Side-chain swaps in a minibinder against a Chryseobacterium DUF6876 family protein

The target is a DUF6876 family protein from Chryseobacterium.

Target sequence: MMVRKALKNSANDLYDFYQYPEELHSYRGLISITLGIHDLITEENCSWILDVILENQQTLSDHNIQIWELYRIGQDTFNLTGSTDNGEVIFTCENQKFKSFWDYLQIIKKGYLLCLPVERNIY

Starting binder sequence: MDIEEQLYFLRRKLEYARRKLRELEEERARSGVSSEVIEARIAMLRRLIADLEEEIAEYERMLAEAQ

A model of the two together, with the target as the first chain:
Amino acid sequence: MMVRKALKNSANDLYDFYQYPEELHSYRGLISITLGIHDLITEENCSWILDVILENQQTLSDHNIQIWELYRIGQDTFNLTGSTDNGEVIFTCENQKFKSFWDYLQIIKKGYLLCLPVERNIY
Amino acid sequence: MDIEEQLYFLRRKLEYARRKLRELEEERARSGVSSEVIEARIAMLRRLIADLEEEIAEYERMLAEAQ
């Protein structure tokens, strides 16, 4: 099994230079996002991921730490999962049409903040 | 990831890092006052850009040798 071999090209490696705390942005008045998240969704046209995260918080908000992963399963097809910090999958959204040159993206929800993995311990 | 894919990734990152550096330098110029925070960010981006340029050049040499 070549687990994640096709997922070597991570967007998180493209956006790994956010090492200083910055002024937080508001996303739709609903949640705070870091500069890294703001830049990512603008440059990669992936704000829909944030919308899915937010739309599902009525049932998931009891999990203060959520790990959201987007990973490629086909040419223009991705799965999105949400999981706890312990790795328990608590949400799955399959067969999402999305085009990118990268194969993988992780976004972390910490309470009312969305951040990149490199930003997890800054805020 | 093959050499060409890695070069595309590094070049994309370099382009973005250069844009962020330019934005910070413009912010510093508009304020007229330099702070330790903005100077640290500028210095970090300049180091990152230099490292990316060196890495890209190495991959470009590898590609040229591979024909």

All structures and outcomes here are computed, and none has been checked by experiment.

The first mutant is F9H. In the binder's first helix, Phe9 lies against the target's Asn9, Asp13, Leu14 and Phe101. Computed binding goes down, and the starting design remains the baseline. The mutant has no reliable placement on the target, perhaps because histidine is too polar to replace a phenyl ring beside leucine and phenylalanine.

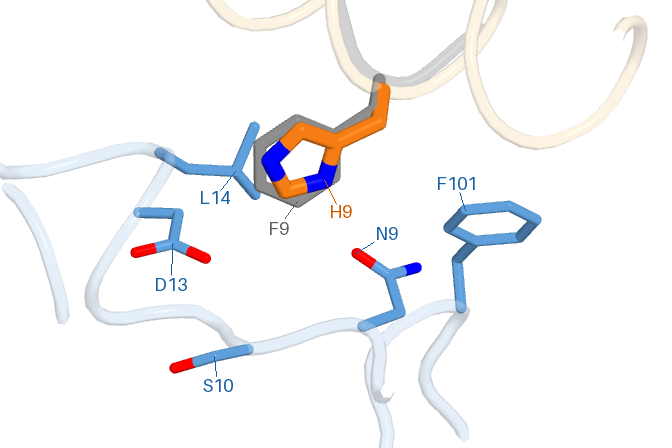
F9H near the target's Asn9, Asp13, Leu14 and Phe101, with the old side chain in gray, the new one in orange and target residues in blue. Throughout, dashed lines are the polar contacts of just the one model drawn; the text goes by what most predictions agree on, which may be fewer bonds.

Y16F removes a hydroxyl from the same helix. Tyr16 touches the target's Tyr15, Phe17, Asp39 and Glu43, and hydrogen-bonds to its Tyr18 and Asp39. This mutant is expected to be a much stronger binder and becomes the baseline. Phe16 keeps the packing without either hydrogen bond, while the binder's Lys13 leaves the target's Phe17. The ring seems to be what matters, and the hydroxyl may cost more to strip of water than its bonds repay.

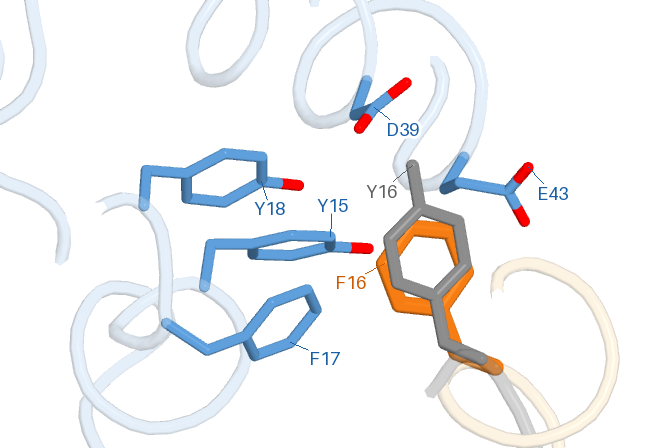
Y16F with the target's Tyr15, Phe17, Tyr18, Asp39 and Glu43.

M44K puts a charge on the second helix, where Met44 rests on the target's Phe17. Computed binding drops sharply, and the swap is set aside. No dependable complex emerges. In this baseline, lysine may give up nonpolar contact without finding a free partner for its charge.

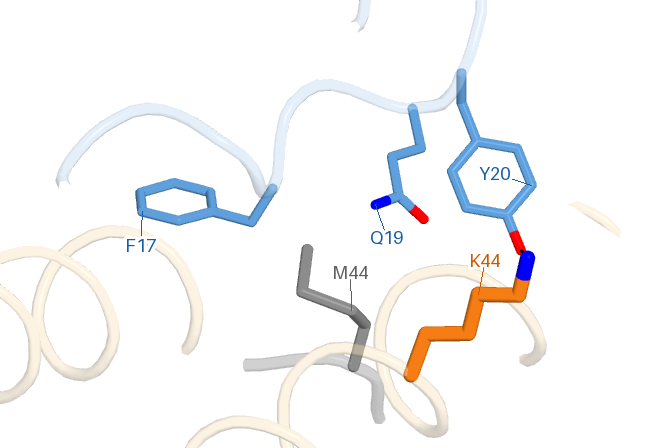
M44K beside the target's Phe17, Gln19 and Tyr20.

L45D changes the neighboring Leu45, which also leans on the target's Phe17. The result is expected to be a far weaker binder, and its position on the target is uncertain. A short, charged aspartate probably covers an aromatic ring poorly, and it also favors a helix less than leucine does.

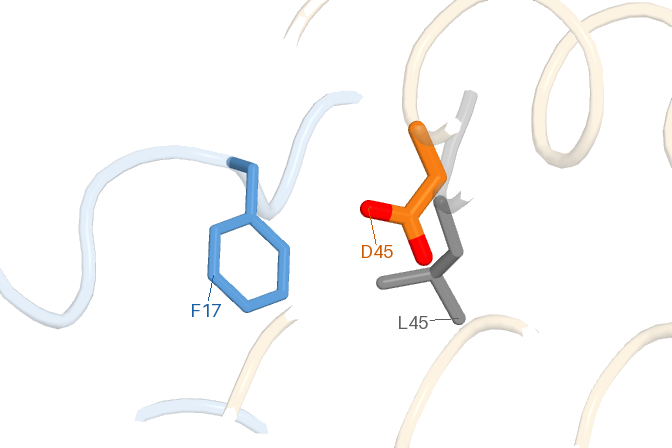
L45D next to the target's Phe17.

K13Q returns to the first helix, where Lys13 hydrogen-bonds to the backbone of the target's Asp13, touches its Leu14 and forms a salt bridge with its Asp16. Computed binding falls steeply, with no trustworthy arrangement of the two chains. Glutamine may lose the benefit of the charge while still placing a sizable polar group against the target.

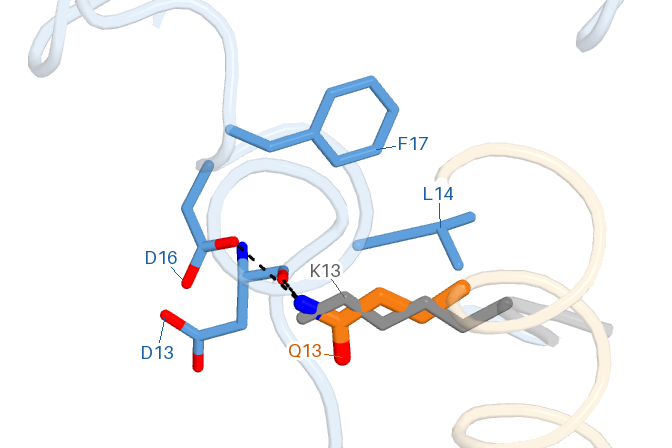
K13Q with the target's Asp13, Leu14, Asp16 and Phe17.

K13A cuts the same lysine, with the same contacts, back to a methyl group. The mutant is expected to be a stronger binder and takes over as the baseline. Ala13 touches only the target's Leu14, and the binder shifts. Its Phe9 trades the target's Asp13 and Leu14 for Trp102, its Phe16 reaches Leu14, its Lys20 reaches Phe17, and its Tyr8 slips away from Phe101. The salt bridge is evidently dispensable, and a small residue probably lets the helix settle in a way glutamine cannot.

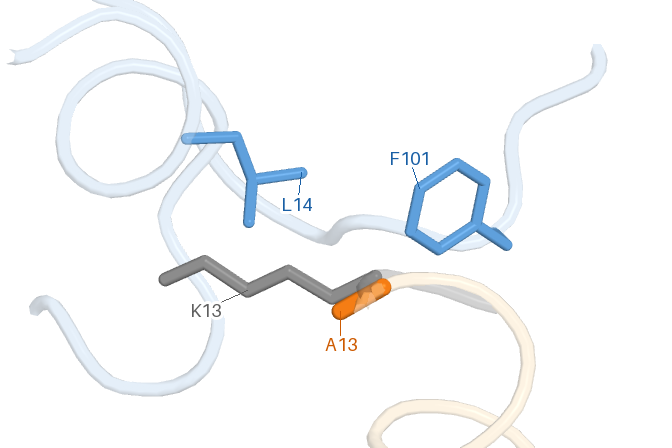
K13A near the target's Leu14 and Phe101.

A13W + R19G + K20R alters the first helix in several places. Ala13 touches the target's Leu14, Arg19 and Lys20 both pair with its Glu43, and Lys20 also meets its Phe17. Computed binding goes down a long way, and no credible complex is predicted. Tryptophan could crowd the interface, and glycine removes a charge and tends to loosen helices, but this mutant cannot separate the effects.

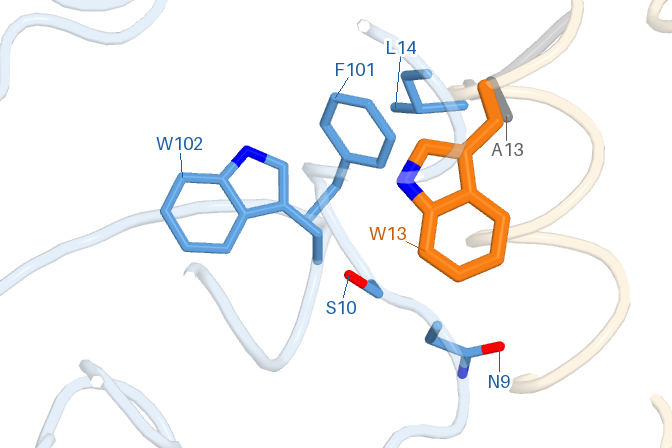
The A13W swap of this mutant, near the target's Asn9, Leu14, Phe101 and Trp102.

V37S replaces a second-helix valine that sits against the target's Tyr20. Computed binding is essentially unchanged, so the baseline keeps valine. Ser37 still touches Tyr20 and adds a hydrogen bond to the target's Glu22. However, the binder's Arg41 loses its packing on Glu22 and its bond to the Phe17 backbone, and Ala13 loses the target's Leu14. The gains and losses may cancel.

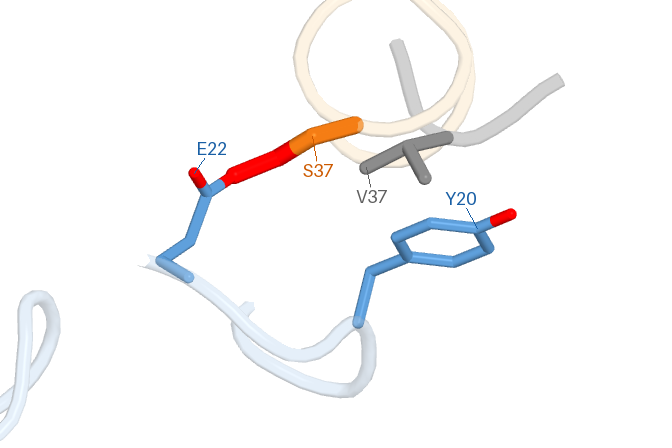
V37S with the target's Tyr20 and Glu22.

In Y8F + F9I + K20H, the swaps all fall on the first helix. Tyr8 only grazes the target's Phe101, Phe9 contacts its Asn9, Phe101 and Trp102, and Lys20 contacts its Phe17 and Glu43. A much weaker binder is expected, with no well-defined docking position. Losing the ring at position 9 is a plausible cause, in keeping with F9H, though the other swaps could contribute.

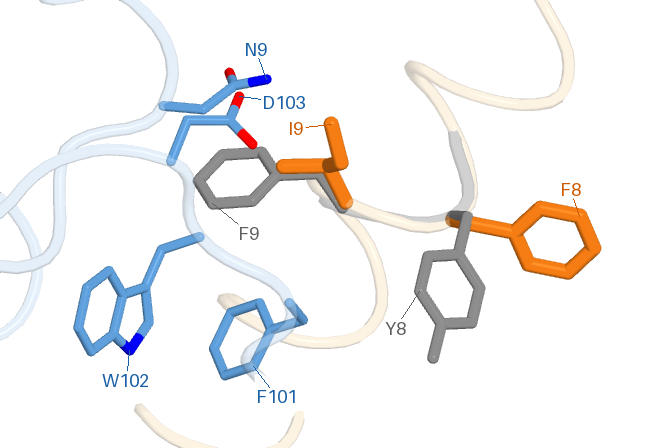
Y8F and F9I near the target's Asn9, Phe101, Trp102 and Asp103.

Y59M lies late in the second helix, where Tyr59 just brushes the target's Lys8. Computed binding goes down heavily. Met59 makes no lasting contact, and the binder moves. Its Phe9 leaves the target's Asn9 and Trp102 and its Arg12 leaves Phe101, while its Met1, Glu5 and Phe16 pick up the target's Phe101, Lys99 and Asp39, respectively. The tyrosine's faint contact does not explain so large an effect.

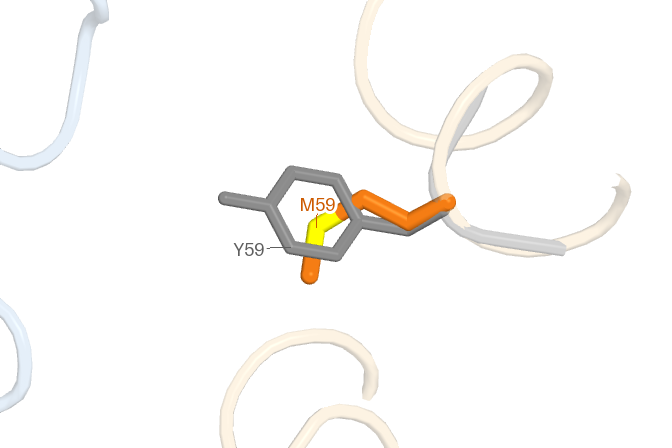
Y59M, with no target residue close enough to be drawn.

L48Y enlarges a second-helix leucine that now lies on the target's Leu14. This one is expected to be a far weaker binder, and it cannot be placed with any certainty. A rigid ring with a polar tip may not fit the space that leucine fills.

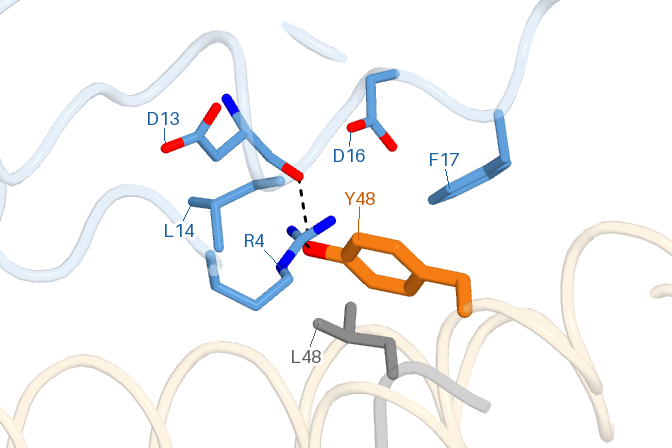
L48Y with the target's Arg4, Asp13, Leu14, Asp16 and Phe17.

R12K + R41K + M44K places lysines on both helices. Arg12 rests on the target's Phe101. Arg41 packs against its Phe17 and Glu22, with a hydrogen bond to the backbone of the former and a salt bridge to the latter. Met44 now touches its Asp16, Phe17 and Gln19. Computed binding goes up, and all three swaps enter the baseline.

Lys12 stays on Phe101, Lys41 keeps the Phe17 packing and Glu22 salt bridge, and Lys44 lies along Asp16 and Phe17 while forming a salt bridge with Asp16. The binder's Ala13 loses its hold on Leu14, and its Lys20 no longer pairs with Glu43. M44K alone fared badly when the binder's Lys13 already engaged Asp16, so K13A may have freed that partner. Still, no single swap can be credited.

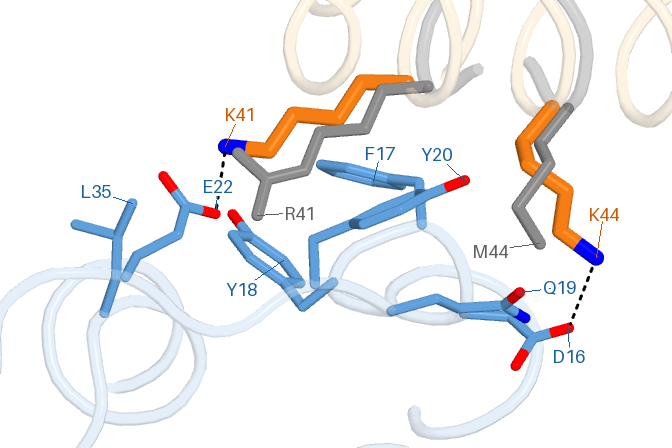
R41K and M44K with the target's Asp16, Phe17, Gln19, Tyr20 and Glu22.

M1N changes the binder's N-terminal loop residue, which touches the target's Lys8. Computed binding holds about level, and the baseline stands. Asn1 finds no consistent partner, suggesting that the methionine's contact is worth little.

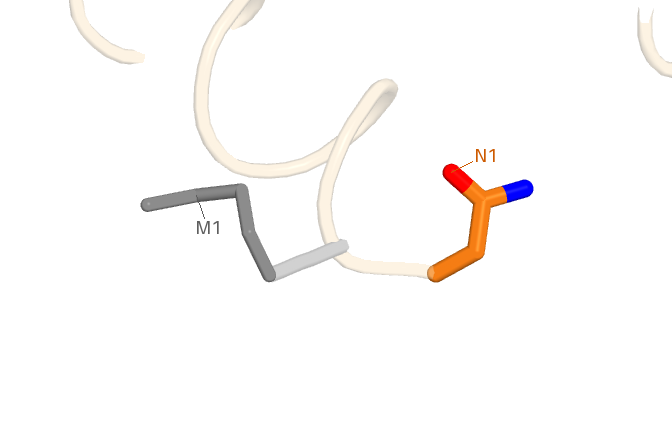
M1N, with no target residue within drawing range.

M1Q gives the same methionine beside the target's Lys8 a longer amide replacement. The mutant is expected to bind about as well as the baseline and is not carried forward. Gln1 also lacks a stable contact, as might be expected of a mobile chain end.

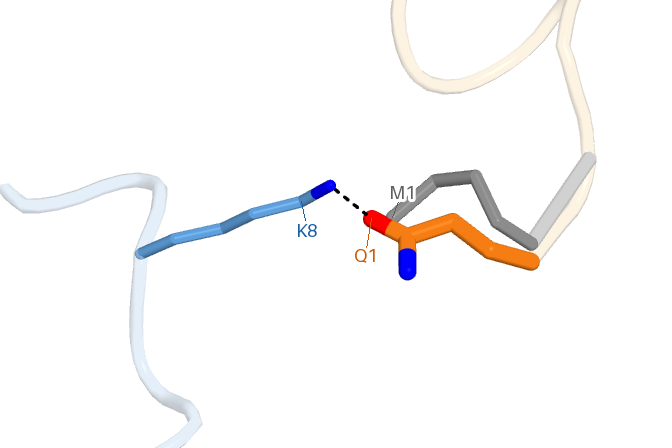
M1Q near the target's Lys8.

A13W now appears alone, replacing an alanine that only skims the target's Leu14 and Phe101. Computed binding is much lower. Trp13 packs against the target's Leu14, Glu44, Phe101 and Trp102 and hydrogen-bonds to Glu44, but the binder is displaced. Its Glu5 gains the target's Lys99 and its Lys12 gains Glu43 and Glu44, while its Gln6 loses a hydrogen bond to Asn9 and its Phe9 leaves Asn9 and Trp102. The bulky ring seems to win its contacts by pushing the helix out of a better position.

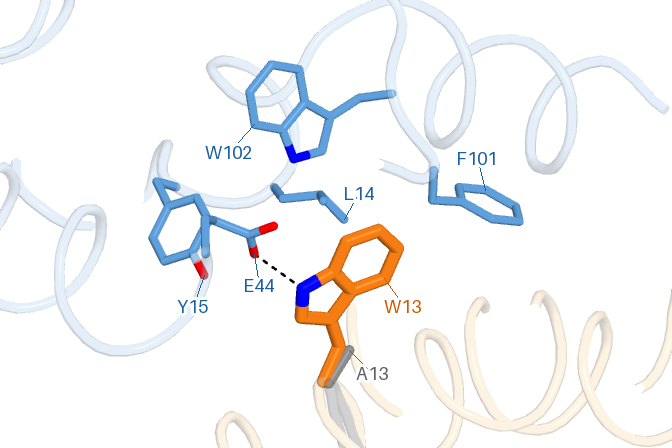
A13W with the target's Leu14, Tyr15, Glu44, Phe101 and Trp102.

K12F puts an aromatic ring in place of the lysine lying on the target's Phe101. A much weaker binder is expected, and no convincing complex forms. Although two phenyl rings could pair, this spot borders the target's acidic Glu44 and may prefer a flexible, positive side chain such as lysine or arginine.

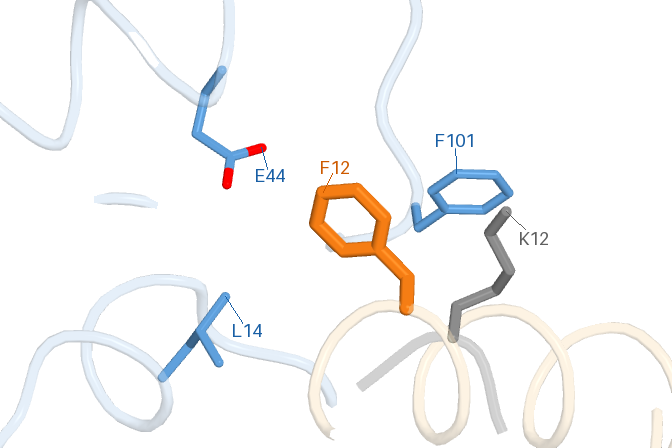
K12F near the target's Leu14, Glu44 and Phe101.

A13Y tries another ring in place of the alanine that lightly touches the target's Leu14 and Phe101. Computed binding goes down, though less than with tryptophan. Tyr13 contacts the target's Leu14, Glu44 and Phe101 and hydrogen-bonds to Glu44. The binder shifts again, bringing its Met1 and Leu10 onto Phe101 and its Glu5 to Lys99, while its Gln6 and Phe9 lose the same contacts as before. Bulk again appears to unseat the helix.

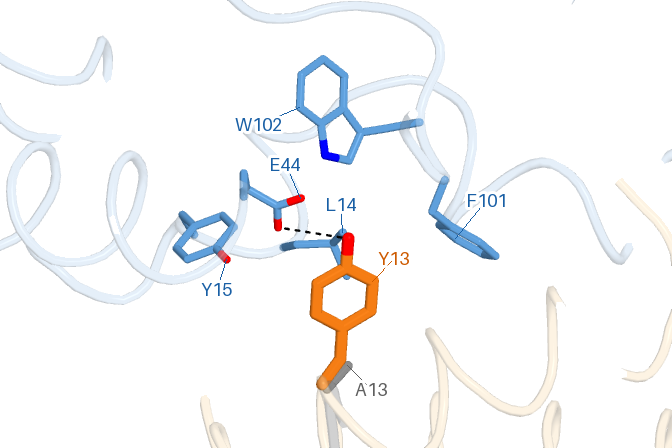
A13Y with the target's Leu14, Tyr15, Glu44, Phe101 and Trp102.

The best design carries R12K + K13A + Y16F + R41K + M44K. It has a confidently predicted interface and is expected to be a much stronger binder than the starting design.

Final binder sequence: MDIEEQLYFLRKALEFARRKLRELEEERARSGVSSEVIEAKIAKLRRLIADLEEEIAEYERMLAEAQ

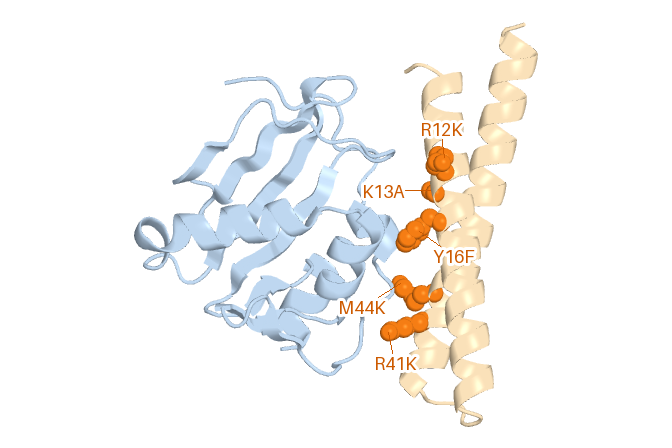
The whole final complex, with the target in pale blue, the binder in pale orange and the side chains that differ from the start as orange spheres.

The predictions favor nonpolar coverage of this target's hydrophobic residues. The binder's Phe9 lies on the target's Phe101 and Trp102, its Phe16 on Leu14 and Tyr15, its Leu45 on Phe17 and its Leu48 on Leu14. They also favor alanine at binder position 13, and keeping Tyr59, which in the final design hydrogen-bonds to the target's Lys8.

Around that core, the favored design uses long, positive side chains. The binder's Arg19 pairs with the target's Glu43, its Lys41 with Glu22 and its Lys44 with Asp16, while its Lys12 rests on Phe101. Lys44 is supported only alongside Ala13, Lys12 and Lys41. Binder positions 1 and 37 tolerate the polar swaps tried.

The predictions argue against histidine at binder position 9, a hydroxyl on the ring at 16, aspartate at 45, glutamine at 13, and aromatic rings at 12, 13 or 48. Extra contacts or hydrogen bonds count for little when they appear to disturb how the helices sit on the target.